# Antibody design against a Mucilaginibacter Activator of Hsp90 ATPase-like protein

A glutamate on a strand near the N-terminus stood out in this site, contacting both chains of the starting antibody Fv. The target was an Activator of Hsp90 ATPase-like protein from Mucilaginibacter, possibly just one domain of it. All structures and binding effects here were computed, not measured.

Target sequence: METFETTLTGSDGLVDGIVTPVSHASFNEIYKFTSLDDSLHLTIARDYTGKWIRVAGSEPYFSGWVAELAEHIAELKVK

Starting heavy and light chains: VH: QVQLQQSGAEVKKPGESLKISCEASGYTFTHFLIGWVRQMPGKGLEWMGIIYVKRLVTRYSPPFQGQVTITADRSITTAYLEWSSLKASDTAMYYCARTEIYSPFRGFDPWGQGTLVTVSS VL: DIQMTQSPDSLAVSLGERATINCESSQTLSFLNGKVILLAWYQQKPGQPPKLLISWASSRASGVPDRFSGSGSGTSFTLTISSLQAEDVAVYYCQQSRSHPRTFGQGTRLEIK

Backbone model:
């Protein structure tokens, strides 16, 4: 999967950013979202059970972002 | 192919409310972000705000925050721009335009035909 | 806000000649070390809505003729029409998406000389 643009929803509205694949020894599917204003970083990876988990990112974070970002990745692949 | 059809021209007086519409057809509406752009007479383009239709989440340009309300009705694939109390300075052409969640920065394509709003005493 | 300044404000060019429109931003429009450039160009013909011409500084939108091209990076961008046609009479706008709020340039009016 290549780099793609997307938007996450937060408690205060939309957060625009770019999703970049990450190379990692322990994860085959790992992606980093970086907001355009650099205020939000979120790295998620698919664990051995197929569940998406947060592996790194800025604090504090909105826990719903993991599910939302995973949804966007899945929808892009199906498309 | 995607088309955006806007509601017709409006002539209003200051203090009146108004809600104009932008109906989408020909594509999956829930992947859309619908933006609104103002063009005052003889002037350039101003980005007002945007709505992500799937989650009904909005973002406004600061001058328009609290001045207008952007909403959508997914059941009829329509986005709205609403004023609770119009001012003469709201006289302008208003365009809706689409982008999508997977390429939100590609730009707006397509645009609606525009809705002319005239507000005068 | 990122200010977008176009030059010239108006331009007259003979049919078949090259037209060049410049756009400058107050801040870089590049992200990820220039991998992504968040600038678009629009054409607005008289009495019509704007139409997307160029995305990401240089990528032509679907159905846009090859005579239109975009270039530039950082803070300086150019829209070029290699051989002007009569139907190219319009106002042209650049628009940045790098930083909220999205902003447009003031527009450049292109006419036939």
């Amino acid at each position: 999967m290549e780099t793609f643009e997307t938007t996450l929803t937060g408690s205060d509205g939309l957060v625009d950013g770019i999703v970049t694949p990450v190379s990692h020894a322990s994860f085959n599917e790992i992606y980093k979202f970086t907001s355009l204003d650099d205020s939000l970083h979120l790295t998620i990876a698919r664990d051995y059970t197929g569940k998406w988990i947060r592996v790194a990112g800025s604090e504090p974070y909105f826990s719903g972002w993991v599910a939302e970002l995973a949804e966007h990745i899945a929808e892009l692949k199906v498309k | 192919q995607v088309q955006l059809q806007q509601s017709g021209a409006e002539v209003k007086k200051p203090g009146e409310s108004l809600k104009i519409s932008c109906e989408a057809s020909g594509y999956t509406f829930t992947h859309f972000l619908i933006g609104w752009v103002r063009q005052m007479p003889g002037k350039g383009l101003e980005w007002m705000g945007i709505i992500y239709v799937k989650r009904l989440v909005t973002r406004y340009s600061p001058p328009f925050q609290g001045q207008v309300t952007i909403t959508a009705d997914r059941s009829i694939t329509t986005a709205y721009l609403e004023w609770s109390s119009l001012k003469a300075s709201d006289t302008a052409m208003y365009y809706c335009a689409r982008t999508e969640i997977y390429s939100p920065f590609r730009g707006f394509d397509p645009w609606g035909q525009g809705t002319l709003v005239t507000v005068s005493s | 806000d990122i200010q977008m300044t176009q030059s010239p404000d108006s331009l007259a060019v003979s049919l078949g000649e090259r037209a060049t429109i410049n756009c400058e931003s107050s801040q870089t429009l590049s992200f990820l070390n220039g991998k992504v450039i968040l600038l678009a160009w629009y054409q607005q013909k008289p009495g019509q809505p704007p139409k997307l011409l160029i995305s990401w500084a240089s990528s032509r939108a679907s159905g846009v003729p090859d005579r239109f091209s975009g270039s530039g990076s950082g803070t300086s961008f150019t829209l070029t029409i290699s051989s002007l046609q009569a139907e190219d009479v319009a106002v042209y706008y650049c628009q940045q998406s790098r930083s909220h709020p999205r902003t447009f340039g003031q527009g450049t009016r292109l006419e036939i000389k």

Numbering runs sequentially along each chain. Antibody residues are marked heavy or light, and unmarked residues are the target's. Heavy CDR-H3 lay against that glutamate, Glu5, while CDR-H2 reached Leu14 and a helix bearing Glu68, Glu71 and Glu75. The light chain covered Ile18 and Leu36. Each mutant was built on the running best and compared with it.

## 1. Heavy I50R, light S97D

Heavy Ile50 grazed Leu14, and light Ser97 grazed Leu36. Model output indicated impaired binding. The arginine formed a salt bridge with Asp16, but the aspartate sat near Glu5, and heavy Pro104 lost its packing. Repulsion between the two acids may have outweighed the new bridge.

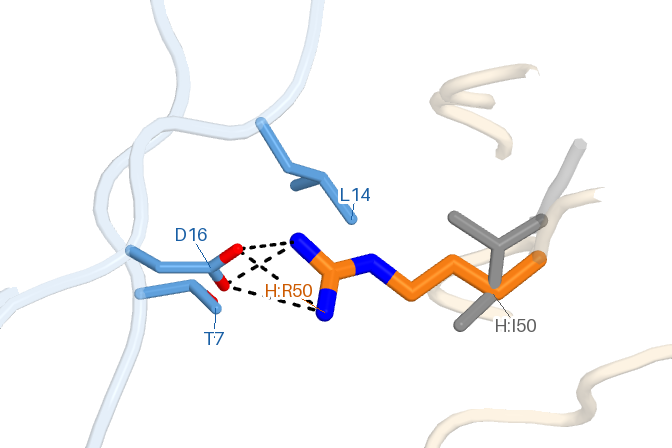
Heavy I50R with Thr7, Leu14 and Asp16, showing the old side chain in gray, the new in orange and target residues in blue. The close-ups each come from a single predicted structure, whose polar contacts are dashed; some don't hold up in repeat predictions, and the text doesn't count them.

## 2. Heavy I101S, heavy Y102K

In CDR-H3, heavy Ile101 packed against Thr7 and His72 and made a backbone hydrogen bond to Thr6, while heavy Tyr102 contacted Glu75 and Leu76. Predicted affinity fell sharply. No reliable binding pose emerged, perhaps because serine and lysine could not replace the nonpolar surface facing the helix.

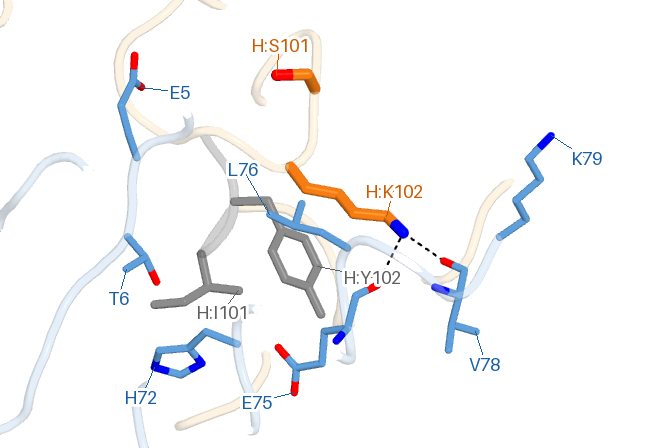
Heavy I101S and Y102K with Thr6, His72, Glu75 and Leu76.

## 3. Heavy P104G, light L38F

Heavy Pro104 rested on Glu5 and Thr6, and light Leu38 on Leu36. The pair was expected to weaken binding. The antibody shifted, leaving the glycine scarcely in contact and the phenylalanine on Ile18, while heavy Arg55 lost its bridge to Glu71. A looser loop or the bulkier ring could have been responsible.

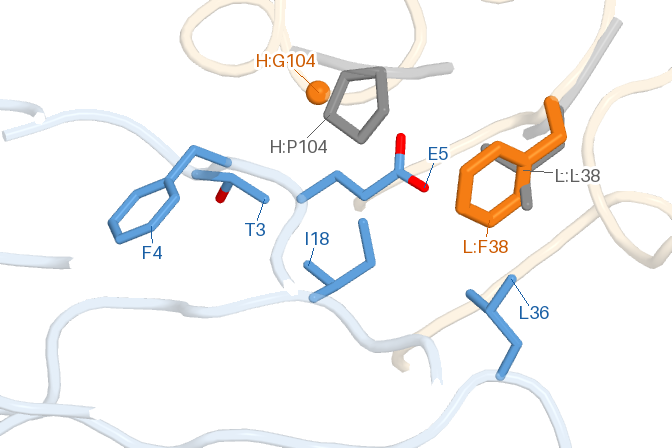
Heavy P104G and light L38F with Glu5, Ile18 and Leu36, the old binder overlaid on the new pose.

## 4. Heavy V57A, heavy P104L

Heavy Val57, in CDR-H2, touched Thr9, Gly13 and Leu14, and heavy Pro104 touched Glu5 and Thr6. In the prediction, this mutant bound far more tightly, and it became the running best. The alanine kept only Leu14, but the leucine spread across Glu5, Thr6, Thr7 and Asp16 and made a backbone hydrogen bond to Glu5. Unlike proline, leucine has a backbone NH to donate, which plausibly helped, although neither change was tested alone.

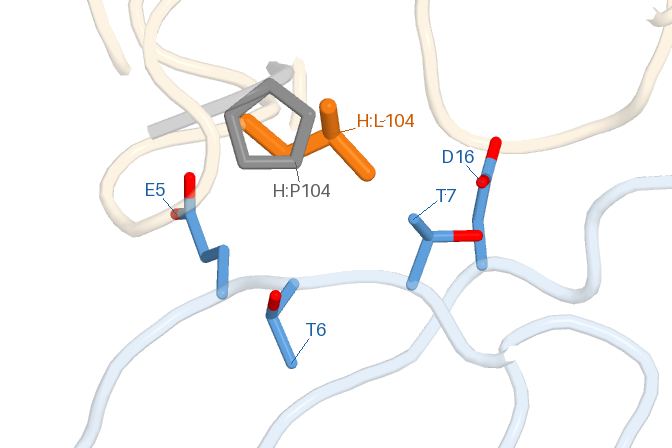
Heavy P104L with Glu5, Thr6, Thr7 and Asp16.

## 5. Heavy T58N, heavy S103Y

Heavy Thr58 only brushed Gly13 and Leu14, as heavy Ser103 did Glu5. Modeling suggested that the binder lost affinity. Neither replacement made firm contact, and heavy Tyr102 lost a hydrogen bond to His72. The added ring may have disturbed its neighbor.

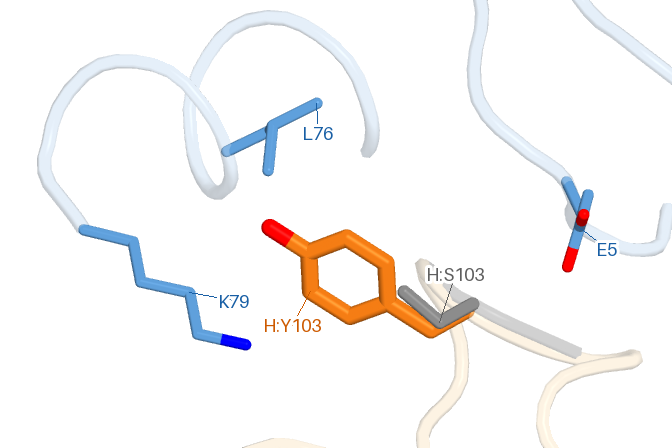
Heavy S103Y with Glu5, Leu76 and Lys79.

## 6. Heavy K54S, heavy F105I

Heavy Lys54 formed salt bridges with Glu71 and Glu75, and heavy Phe105 lay over Glu5, Asp16, Ile18 and Leu36. The model reported severely impaired binding. It could not place the antibody with confidence, possibly because charge pairing and broad aromatic packing were removed together.

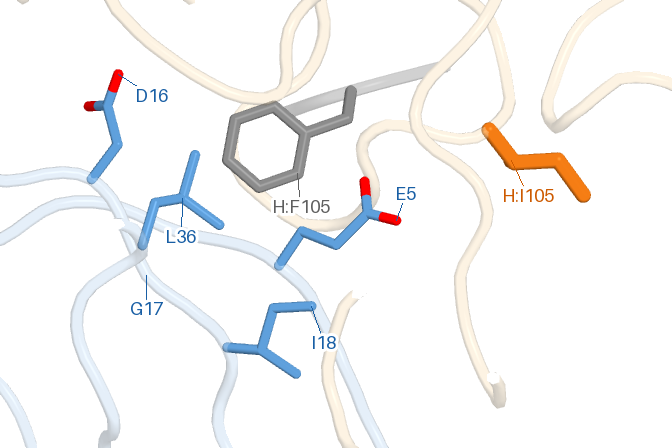
Heavy F105I with Glu5, Asp16, Ile18 and Leu36, the mutant overlaid on the earlier pose.

## 7. Heavy S103G, light F31V

Heavy Ser103 skimmed Glu5, while light Phe31, in CDR-L1, covered Ile18, Thr34 and Leu36. Predicted affinity dropped steeply. The pose became uncertain. Valine may have been too small for this largely hydrophobic patch, and glycine may have loosened CDR-H3.

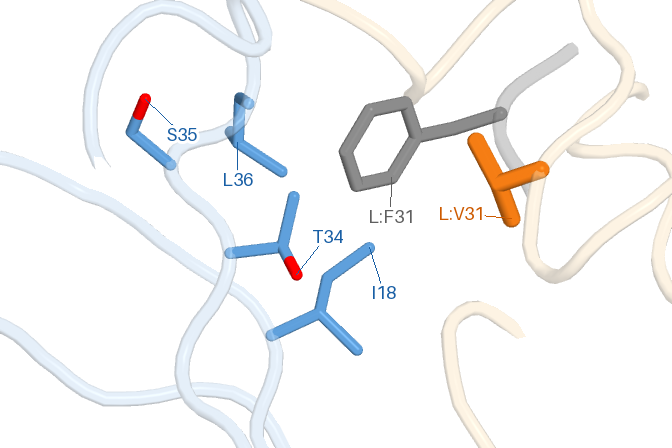
Light F31V with Ile18, Thr34 and Leu36.

## 8. Heavy A57N, light L38F

Heavy Ala57 sat against Leu14, and light Leu38 against Leu36. These changes were expected to weaken binding greatly. Both contacts survived and the ring added Ile18, but the antibody moved, separating heavy Lys54 from Glu71. Both L38F mutants shifted, hinting that the ring fitted poorly.

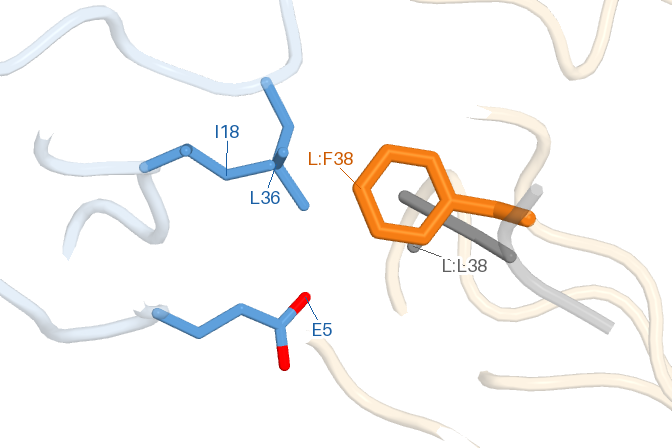
Light L38F with Glu5, Ile18 and Leu36.

## 9. Heavy R59S, light F31T

Heavy Arg59 paired with Asp16, packed against Leu14 and hydrogen-bonded to its backbone. Light Phe31 covered Ile18, Thr34 and Leu36. The mutant was predicted to bind far less tightly. No dependable pose was found, and both short, polar replacements probably lacked the necessary reach.

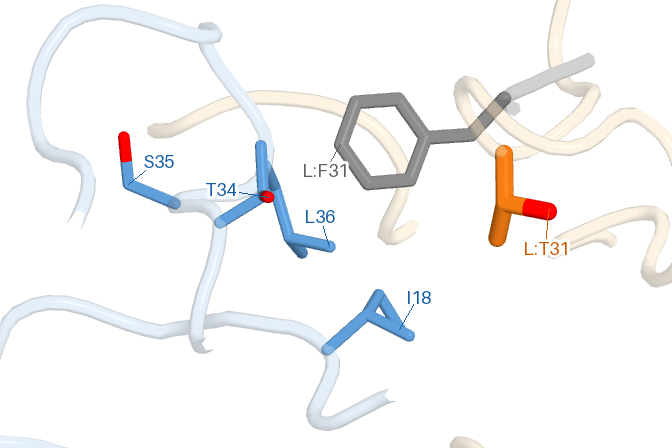
Light F31T with Ile18, Thr34 and Leu36.

## 10. Heavy Y52R, heavy F105M, light L32M

Heavy Tyr52 touched Leu14 and His72, heavy Phe105 spanned Glu5, Asp16, Ile18 and Leu36, and light Leu32 touched Ile18. Modeling suggested a large loss of affinity. The arginine kept only Leu14, and light Met32 added Thr20. Heavy Met105 made no lasting contact and heavy Leu104 lost packing, suggesting that the phenyl ring had helped seat the loop.

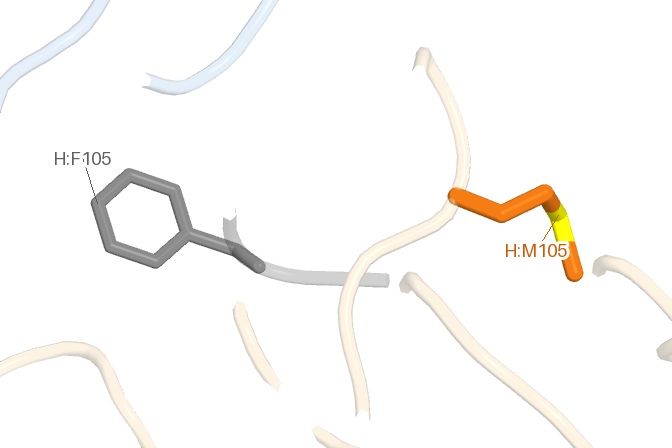
Heavy F105M, the old binder overlaid on the new pose, with no target residue near enough to draw.

## 11. Heavy K54H, heavy R59Y

Heavy Lys54 bridged Glu71 and Glu75, and heavy Arg59 engaged Leu14 and Asp16. Model output showed heavily impaired binding. The pose changed, with the histidine hydrogen-bonding to Thr6 and the tyrosine only grazing Leu14. Losing two positive charges likely cost the antibody its register on this acidic surface.

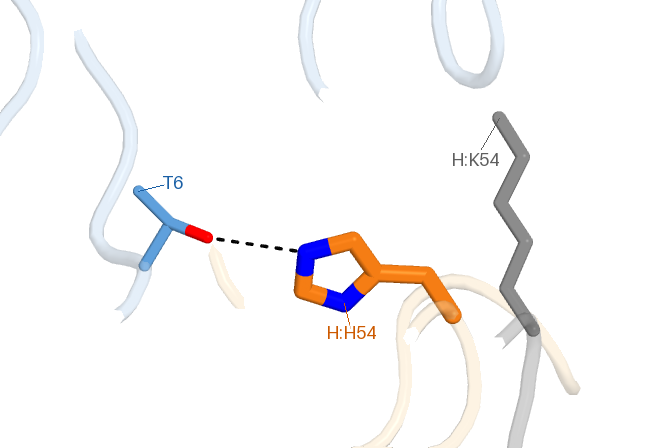
Heavy K54H with Thr6, the old binder overlaid on the new pose.

## 12. Heavy R55S, heavy R59N, heavy Y102F

Heavy Arg55 paired with Glu68 and Glu71, and heavy Arg59 with Asp16. Heavy Tyr102 packed against Phe4 and the helix, hydrogen-bonding to His72 and Glu75. Predicted affinity went far down. The serine bonded to Thr9, the asparagine held Leu14, and the phenylalanine kept the packing without the hydrogen bonds. The missing salt bridges were the likeliest cause.

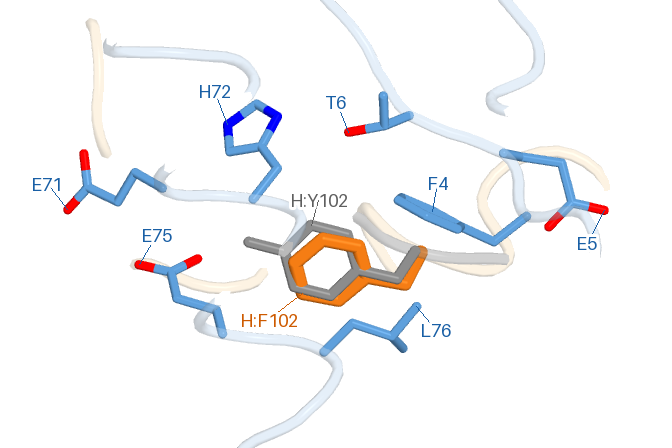
Heavy Y102F with Phe4, His72, Glu75 and Leu76.

## 13. Heavy L104K, light W56Y

Heavy Leu104 covered Glu5, Thr6, Thr7 and Asp16, while light Trp56, in CDR-L2, packed against Glu5 and hydrogen-bonded to it. The expected effect was weaker binding. The tyrosine preserved both interactions, and the lysine bridged to Asp16 but gave up packing on Glu5 and Thr7. Nonpolar coverage may have mattered more here than charge, though the smaller light-chain ring could also have contributed.

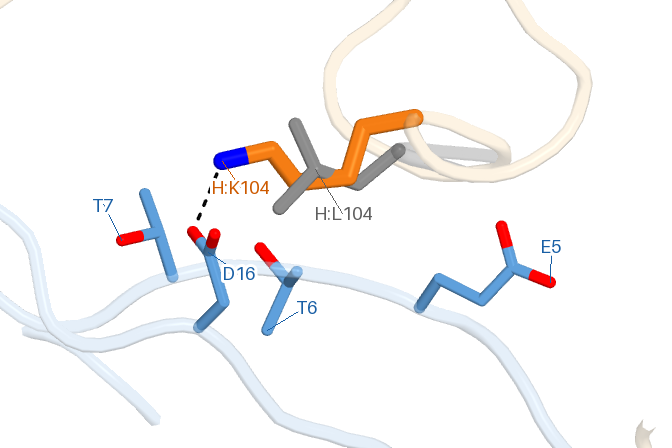
Heavy L104K with Glu5, Thr6, Thr7 and Asp16.

## 14. Light F31E, light W56Y

Light Phe31 lay on Ile18, Thr34 and Leu36, and light Trp56 held Glu5. This mutant was modeled as binding less tightly. The tyrosine again held Glu5, while the glutamate lost Thr34. A carboxylate probably suited the two hydrophobic residues poorly, but W56Y, common to this mutant and the previous one, could have shared the blame.

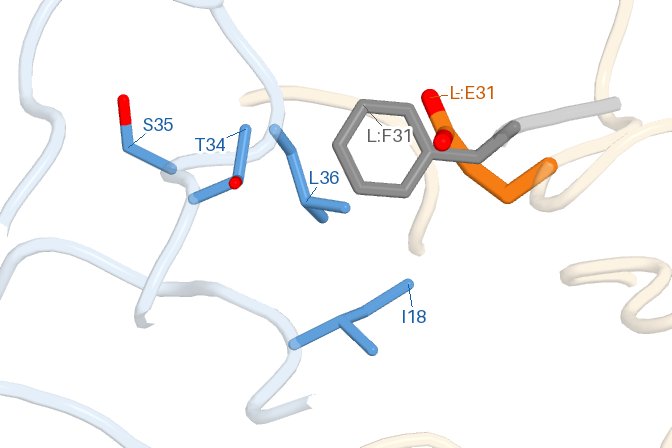
Light F31E with Ile18, Thr34 and Leu36.

## 15. Heavy Y52L, light S97A

Heavy Tyr52 contacted Leu14 and His72, and light Ser97 was marginally in touch with Leu36. Modeling suggested that affinity was roughly retained, and the running best stayed. The leucine kept Leu14 alone, and the alanine remained peripheral. New backbone hydrogen bonds, from heavy Thr58 to Leu14 and heavy Ser103 to Glu5, may have offset the lost His72 contact.

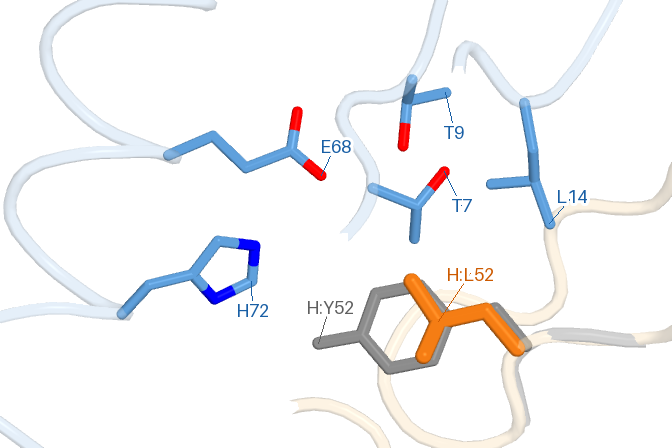
Heavy Y52L with Thr9, Leu14 and His72.

## 16. Heavy F32Y, heavy Y102F, heavy L104I

Heavy Phe32, in CDR-H1, had no stable target contact. Heavy Tyr102 hydrogen-bonded to His72 and Glu75, and heavy Leu104 lay along the Glu5 strand. Model output indicated improved binding, making this the running best. Heavy Tyr32 stayed off the target, heavy Phe102 packed against His72, Glu75, Leu76 and Lys79, and heavy Glu100 regained its starting bridge to Lys79. Heavy residues 102 to 104 all hydrogen-bonded to Glu5 backbone to backbone. Isoleucine's preference for extended conformations may have encouraged this pairing, though no change was isolated.

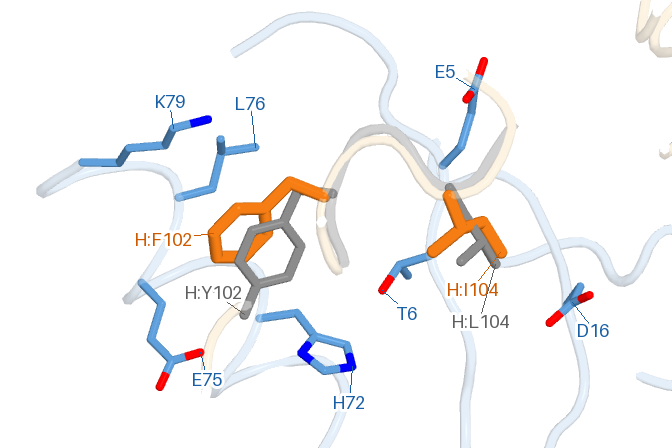
Heavy Y102F and L104I with Glu5, Thr6, Asp16, His72, Glu75, Leu76 and Lys79.

## 17. Heavy F105G, light R98Y

Heavy Phe105 packed against Glu5, Asp16 and Leu36, and light Arg98 hydrogen-bonded to the Leu36 backbone. Predicted affinity plunged. The model settled on no credible pose, plausibly because both contacts with Leu36 were disrupted at once.

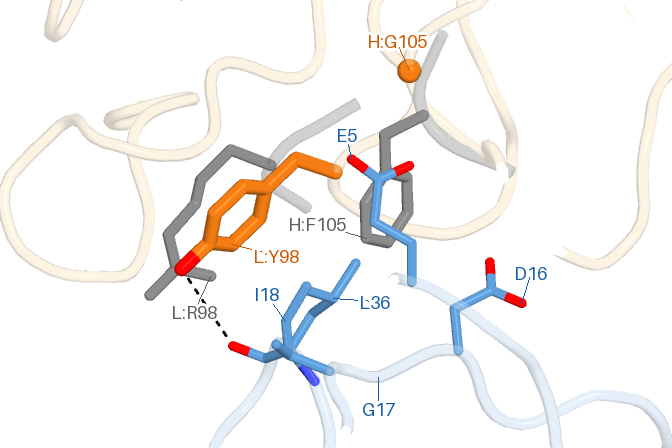
Heavy F105G and light R98Y with Glu5, Asp16, Ile18 and Leu36.

## 18. Heavy H31K, heavy K54Y

Heavy His31 grazed Glu75, and heavy Lys54 paired with Glu71 and Glu75. Binding was expected to weaken greatly. The new lysine hardly reached Glu75, and the tyrosine only brushed Glu71. Positive charge at heavy 31 apparently could not substitute for the lost bridges.

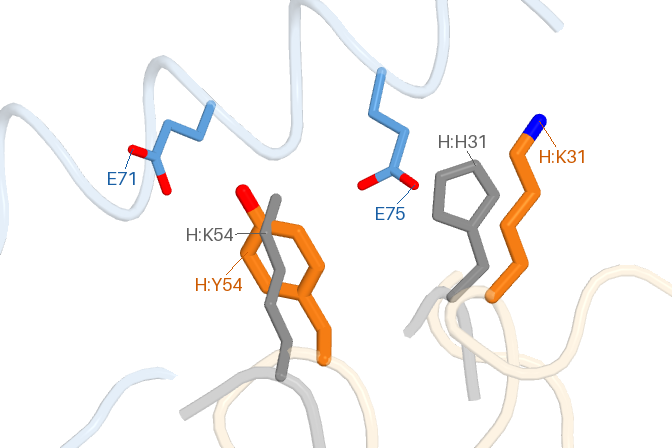
Heavy H31K and K54Y with Glu71 and Glu75.

## The best design and what the target favored

Mutant 16 was the overall best, carrying heavy F32Y, V57A, Y102F and P104I. It had a confidently modeled interface and was predicted to bind far better than the start.

Final heavy and light chains: VH: QVQLQQSGAEVKKPGESLKISCEASGYTFTHYLIGWVRQMPGKGLEWMGIIYVKRLATRYSPPFQGQVTITADRSITTAYLEWSSLKASDTAMYYCARTEIFSIFRGFDPWGQGTLVTVSS VL: DIQMTQSPDSLAVSLGERATINCESSQTLSFLNGKVILLAWYQQKPGQPPKLLISWASSRASGVPDRFSGSGSGTSFTLTISSLQAEDVAVYYCQQSRSHPRTFGQGTRLEIK

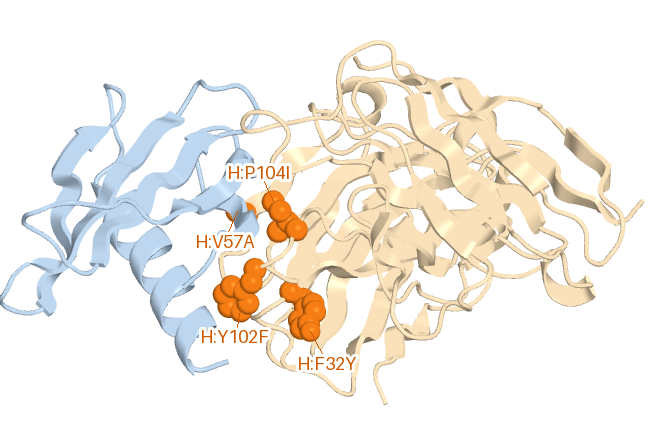
The final complex, with the target pale blue, the binder pale orange and side chains that differ from the start as orange spheres.

The predictions favored a CDR-H3 backbone paired with Glu5 and flanked by hydrophobic side chains: isoleucine at heavy 101, an aromatic ring at 102, leucine or isoleucine at 104 and phenylalanine at 105. They also favored lysine at heavy 54 and arginine at heavy 55 against the helix glutamates, and arginine at heavy 59 near Leu14 and Asp16. Around Ile18 and Leu36, they preferred phenylalanine at light 31 and leucine at light 38, with light Trp56 holding Glu5. Heavy 52 tolerated leucine.

The changes to avoid were removing those CDR-H2 charges, replacing heavy Phe105 or light Phe31, enlarging light 38, and placing an acid near Glu5. Mutants that added salt bridges to Asp16 but lost packing were also disfavored. Because every mutant combined changes, these preferences remain inferences.